The target is a DeoR-like repressor's C-terminal sensor domain, from Sphingomonadaceae: MNIGTTTEAVAANFVHHRNLMVVSNNLNVVDTLSDHQAMELVCVGGKVRTGDRAVVGALAMRFIENFRVDYALIGISAIDIDGSLLDFAIDEVEVSQTIIRNARKVILVADSSKVGRSAPVRVCGMDVIDFFVTDRIDDPNLRSTCERHGVSLIETSITC

Our starting binder is a 63-residue miniprotein: MSKEEKAEKIKRYLGFGAKLLIYANVLGISKEETNKILKTSEEKREKLFEAIKDVPLKIMLYN

Here is the predicted structure of the unmutated complex.
């Protein structure tokens, strides 16, 4: 069974918040939230990237630039040990970078399995991340990098 | 617990943690206290969520 994205899990946690505006390029997020009351749900317009169920490309980027949001929540495929955030598809990275530029605060949401992985396209460094929500940070170098850049760490691990 | 069940549990906790973080930040709660609230009773967390559910909030969720 394939596991959905971390961002989709985030969306599920907001279904009861009233007075919420959500802008998303993720079709699963839009589907999750589309039946819930008391929110303004904005689906980013543009080209659908088959397989990822996401909207990407220049139209999507221009669409996103019309919004200034309080928080952007981003996922990532790989976190390099130097704190670089990496992904695979250039067109997805361009959308992520646009989202980052249009948010007052940026929240990275990624589990610890992403640390030390490799991907060819750089999204950004930890210097543009305000908060990092993860299950655990085992690598002391990554923890130090986050601290140097003032990243607020939230580790959600529950002791067994 | 299977690998799939563990991965799904982690994902659920990340989603919950992100919500808690946003609510705590809106209320001006420190990162240290936010981490403590994450580990506290469900009742205390629910009181926080009730206090803020009507506060205007604009978020962007990336794939």
């Amino acid at each position: 069974m394939n596991i959905g994205t971390t961002t989709e899990a985030v969306a599920a946690n907001f279904v009861h918040h009233r007075n919420l505006m959500v802008v998303s390029n993720n079709l699963n997020v839009v589907d999750t939230l589309s039946d819930h009351q008391a929110m303004e749900l904005v689906c980013v317009g543009g080209k659908v990237r088959t397989g990822d169920r996401a909207v990407v490309g220049a139209l999507a980027m221009r669409f996103i630039e019309n919004f200034r949001v309080d928080y952007a929540l981003i996922g990532i495929s790989a976190i390099d040990i130097d704190g670089s955030l990496l992904d695979f598809a250039i067109d997805e990275v361009e959308v992520s970078q646009t989202i980052i530029r249009n948010a007052r605060k940026v929240i990275l949401v990624a589990d610890s399995s992403k640390v030390g992985r490799s991907a060819p396209v750089r999204v950004c460094g930890m210097d543009v991340i305000d908060f990092f929500v993860t299950d655990r940070i085992d690598d002391p170098n990554l923890r130090s990098t986050c601290e140097r850049h003032g990243v607020s760490l939230i580790e959600t691990s529950i002791t067994c | 617990m299977s690998k799939e069940e563990k991965a799904e549990k982690i994902k659920r906790y990340l989603g919950f943690g992100a919500k808690l973080l946003i609510y705590a930040n809106v209320l001006g709660i420190s990162k240290e206290e936010t981490n403590k609230i994450l580990k506290t009773s469900e009742e205390k967390r629910e009181k926080l969520f009730e206090a803020i559910k009507d506060v205007p909030l604009k978020i962007m969720l990336y794939n």

At the site, the binder's first helix lies along a largely hydrophobic surface that includes the target's V10, F14, Y71 and I107. Its C-terminal strand, residues 57 to 61, pairs with the target's backbone around M21 and Y71.

Every structure and outcome here is computed, with nothing measured in an assay. We compare each mutant with the parent, the best design so far.

## Mutant 1: Y13E

From what the model says, Y13E likely has no effect on binding. The tyrosine rests against the target's I158, while glutamate only grazes its T156 and S157, so the ring seems dispensable. We keep the parent.

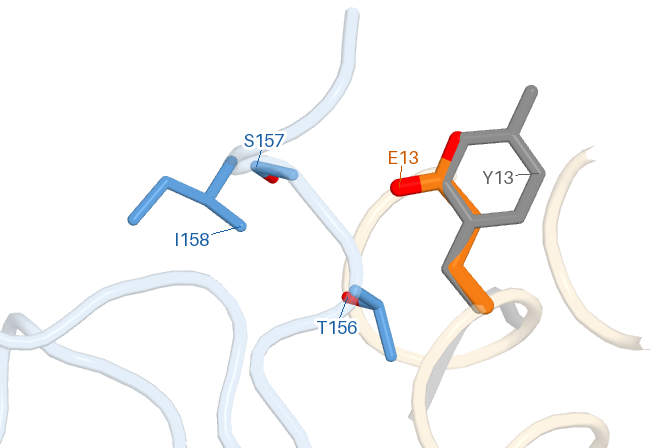
Y13E near the target's T156, S157 and I158, with the old side chain gray, the new one orange and target residues blue. Dashes in these pictures mark polar contacts in a single prediction; the text follows the consensus of the predictions, so the two can differ.

## Mutant 2: I10R/L14K/G15A/L57V

For binding, I10R/L14K/G15A/L57V is predicted to be strongly detrimental, and we discard it. The model cannot place this binder reliably, leaving no new contacts to read. The parent's L14 nestles against the target's V109, A110 and V133, where a charge would plausibly be costly, but any of the swaps could contribute.

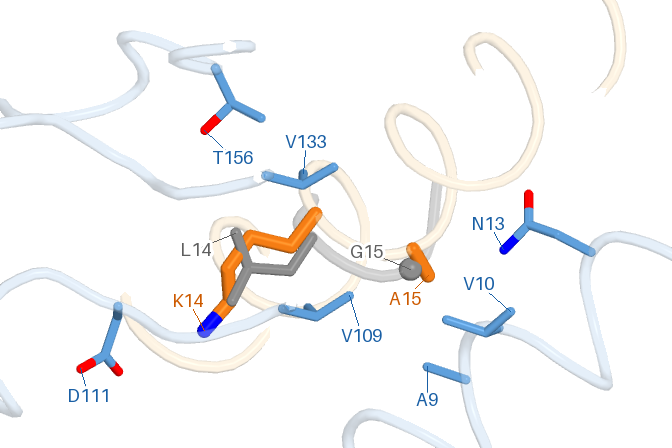
L14K and G15A, with target residues including V10, V109 and V133.

## Mutant 3: Y62N

The Y62N variant is expected to be far better able to bind the target. Tyrosine leans on the target's V95, S96 and I99. Asparagine keeps the backbone bonds and adds hydrogen bonds to the target's S96 side chain and G75 backbone. A small polar group apparently suits this spot better than a ring. This becomes the parent.

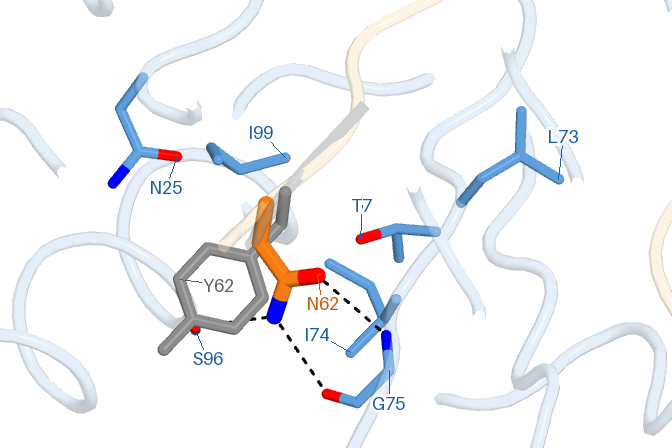
Y62N among the target's I74, G75, S96 and I99.

## Mutant 4: N63F

The model says N63F likely diminishes binding sharply. The terminal asparagine hydrogen-bonds to the target's N26, D52 and E92. Phenylalanine gives up those side-chain bonds and turns toward the target's T7, L73 and I74, while the binder's L61 loses touch with the target's T7 and V10. The ring may be crowding its neighbour out. N63 stays.

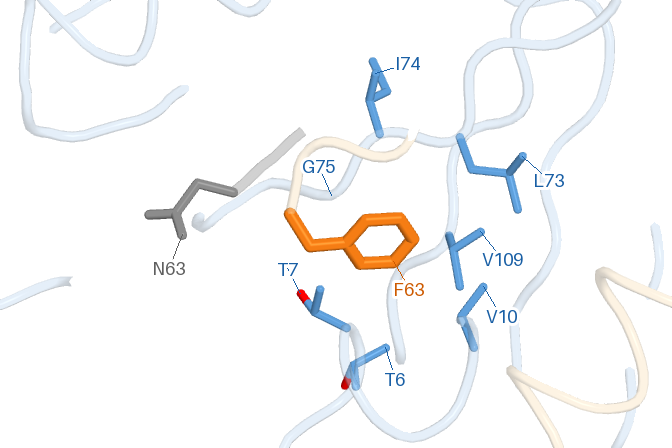
N63F beside the target's T7, L73, I74 and G75.

## Mutant 5: F16I/M60E

For binding, F16I/M60E is computed to be detrimental. Either residue at 16 merely brushes the target's N13. The binder's M60, however, sits among the target's V23, I64, V69 and I99. Glutamate loses I64 and brings a charge into greasy surroundings, making it the likelier cause. The parent stands.

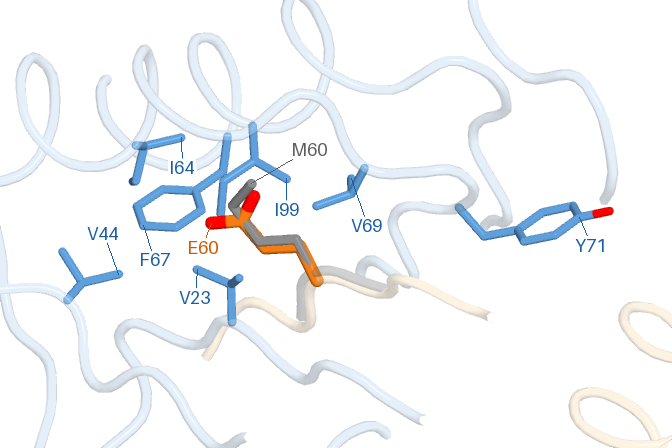
M60E amid the target's V23, I64, V69 and I99.

## Mutant 6: F16W/K31Y

The F16W/K31Y variant is predicted to be about as able to bind as the parent. Tryptophan remains at the fringe, near the target's N13. Position 31 trades the target's S152 for I154, which the binder's T34 stops touching, so gains and losses may cancel. Neither swap is kept.

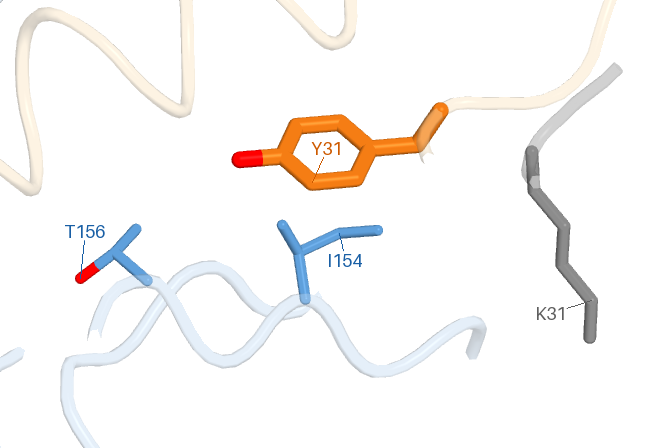
K31Y near the target's I154 and T156, with the old binder laid onto the new pose.

## Mutant 7: Y13E/A18V/V26I/N62L

According to the model, Y13E/A18V/V26I/N62L likely weakens binding greatly. V18 reaches more hydrophobic target residues than alanine does, I26 eases away from the target's Y71, and E13 stays peripheral. Leucine at 62 is about asparagine's size but cannot make its bonds to the target's G75 and S96. That loss is a plausible cause, though not isolated here. We keep the parent.

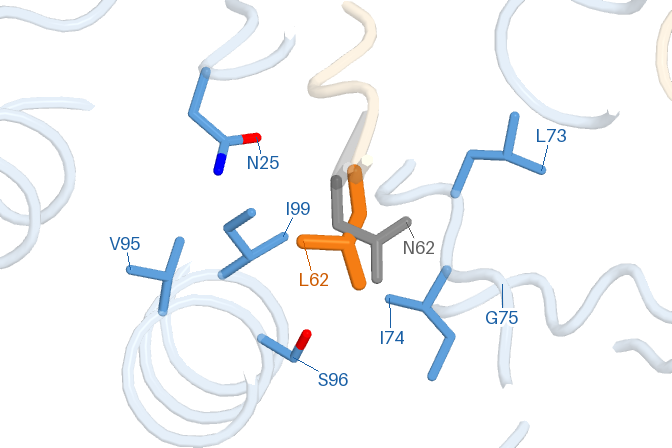
N62L with the target's I74, G75, S96 and I99.

## Mutant 8: K53Y/M60Q

The predicted effect of K53Y/M60Q on binding is detrimental. Y53 removes a positive charge near the target's R18 and settles against its H16 and H17, which sounds helpful. Q60 gains a bond to the target's V23 backbone but, like glutamate, loses I64. The pattern suggests that 60 prefers a nonpolar side chain. Both swaps are dropped.

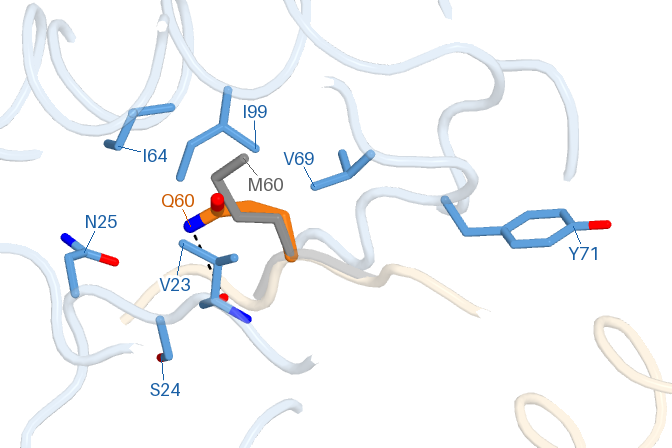
Q60, from the M60Q swap, near the target's V23, I64, V69 and I99.

## Mutant 9: Y23I/L61M

The Y23I/L61M variant is expected to be less able to bind. Isoleucine loses the tyrosine's contact with the target's F14 and its hydrogen bond to H17. Methionine keeps the strand pairing but exchanges the target's T7 and V10 for V29. Either loss could matter, and the parent stays.

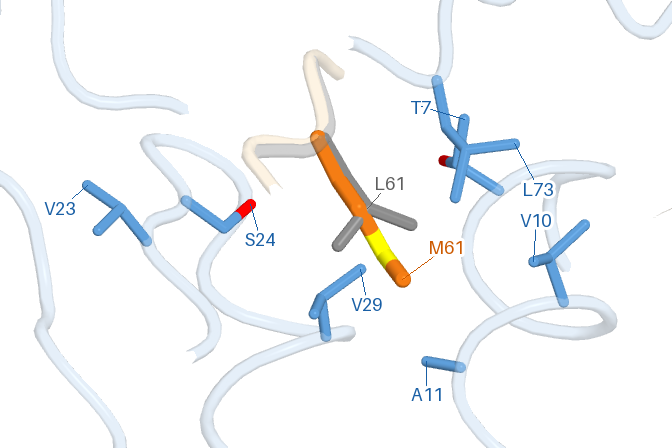
L61M among the target's T7, V10, A11, V29 and L73.

## Mutant 10: K11V/G15A/I52F/N62Y

From what the model says, K11V/G15A/I52F/N62Y likely diminishes binding severely. V11 loses a bond to the target's G4 backbone, A15 meets its A9 and V10, and F52 hardly reaches the target. Restoring Y62 forfeits the bonds to the target's G75 and S96. That reverses mutant 3 and could explain much of the drop. We move on without these swaps.

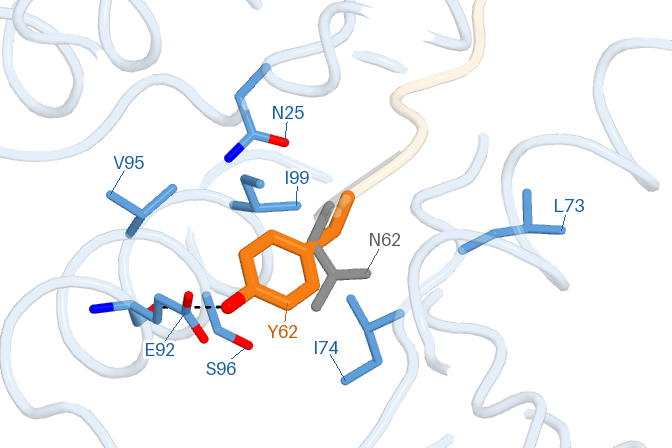
N62Y against the target's I74, V95, S96 and I99.

## Mutant 11: I22V/K31E

For binding, I22V/K31E is predicted to be beneficial. The smaller valine holds on to the target's F14 and Y71 but releases L73 and I107. Glutamate stays by the target's S152 and adds a hydrogen bond to its L153 backbone. That bond may help, though we cannot separate the swaps. Both join Y62N in the new parent.

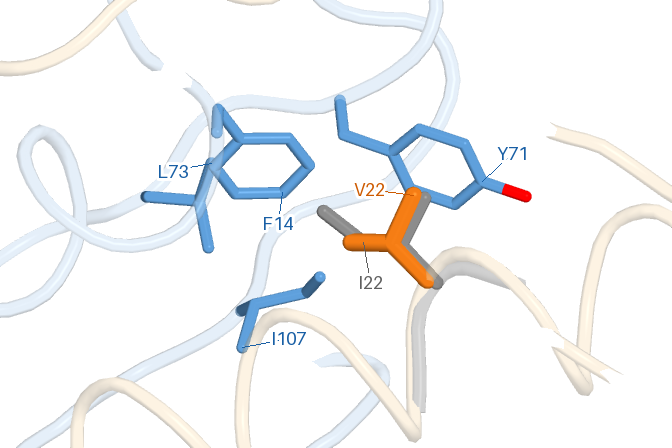
I22V facing the target's F14, Y71, L73 and I107.

## Mutant 12: E8D/V55F

The E8D/V55F variant is modelled as about equally able to bind. Aspartate preserves glutamate's bond to the target's I3 backbone. Position 55 bonds to the target's H17 through its own backbone, which phenylalanine supplies just as well. The parent is unchanged.

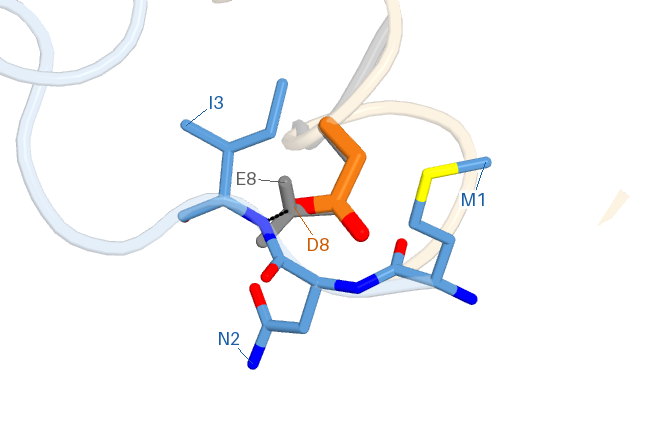
E8D by the target's M1, N2 and I3.

## Mutant 13: M1L

The model suggests M1L likely leaves binding as it is. Neither methionine nor leucine makes lasting contact with the target from this end of the binder. We retain M1.

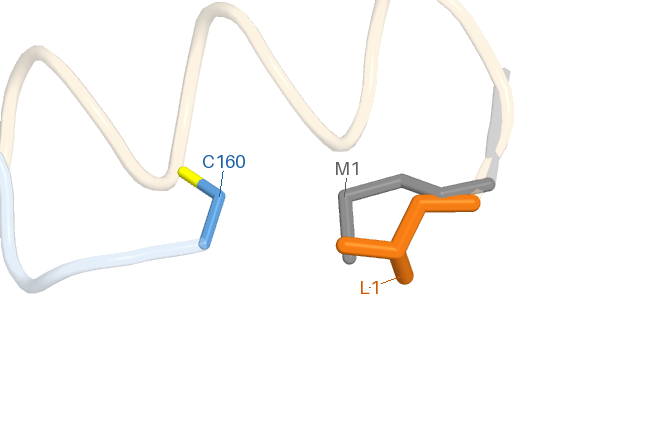
M1L, shown with the target's C160.

## Mutant 14: Y13L

For binding, Y13L is computed to be neutral. Leucine gives up the target's I158 and only skims its T156. As with glutamate, losing the ring seems to cost little. The parent remains.

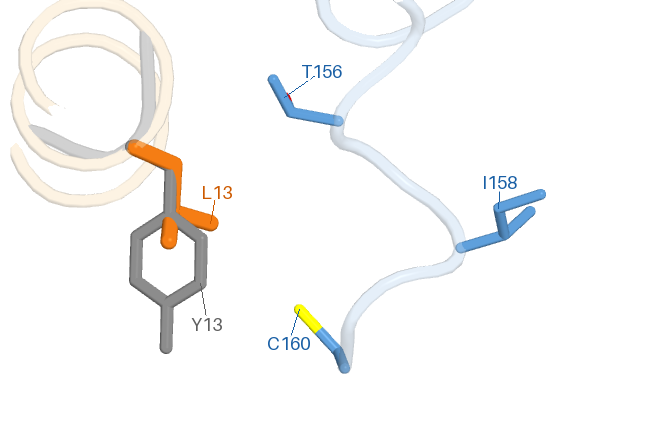
Y13L near the target's T156, I158 and C160.

## Mutant 15: F49S/I59T

The F49S/I59T variant is expected to be far less able to bind. I59 fits among the target's F14, L20, V22, Y71 and L73. Threonine preserves the backbone pairing but retains only L73 of that cluster, probably leaving it underfilled. Position 49 stays clear of the target, although serine could unsettle the binder's own fold. We keep neither.

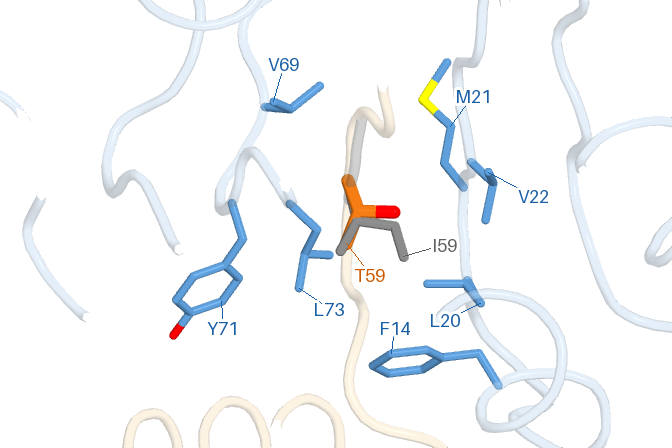
I59T among the target's F14, L20, V22, Y71 and L73.

## Mutant 16: Y13R/Y23D/N25D/I52A

From what the model says, Y13R/Y23D/N25D/I52A likely enhances binding. D25 keeps its hydrogen bond to the target's Y71 and turns the one with K105 into a salt bridge. D23 loses the target's F14 but, unlike isoleucine, still bonds to H17. R13 and A52 make only glancing contact. The charge pairing is an attractive explanation, but no swap is tested alone. All four are carried forward.

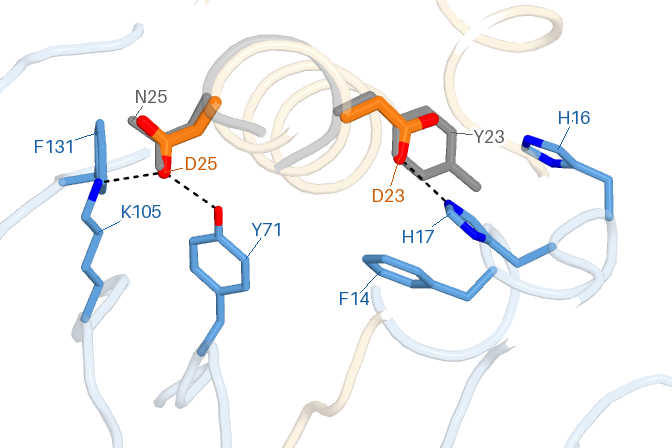
N25D and Y23D with the target's F14, H17, Y71, K105 and F131.

## What this target wants

The best design overall carries Y13R/I22V/Y23D/N25D/K31E/I52A/Y62N, and is predicted to bind far better than the start: MSKEEKAEKIKRRLGFGAKLLVDADVLGISEEETNKILKTSEEKREKLFEAAKDVPLKIMLNN

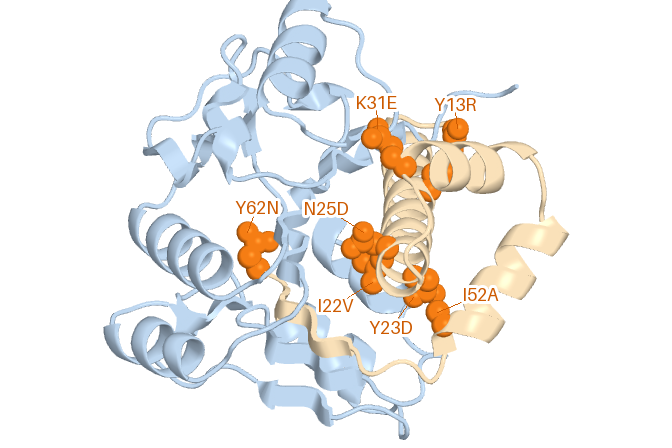
The final complex, with the target pale blue, the binder pale orange and the changed side chains as orange spheres.

The predictions favor a binder strand that pairs with the target's backbone and keeps sizeable hydrophobic side chains at L57, I59, M60 and L61. The first helix adds nonpolar contact through L14, L21 and V22.

Around that core, they favor well-placed polar groups. The clearest case is the binder's N62, reaching the target's G75 and S96, with N63 next to it. Evidence from combined swaps also supports a hydrogen-bonding residue at 23 for the target's H17, aspartate at 25 for its K105, and glutamate at 31 for its L153 backbone. Binder positions 1, 8, 13, 16 and 55 tolerate change.

The predictions argue against a ring at 62 or 63 and, less directly, against leucine at 62, polar residues at 59 or 60, and a charge at 14.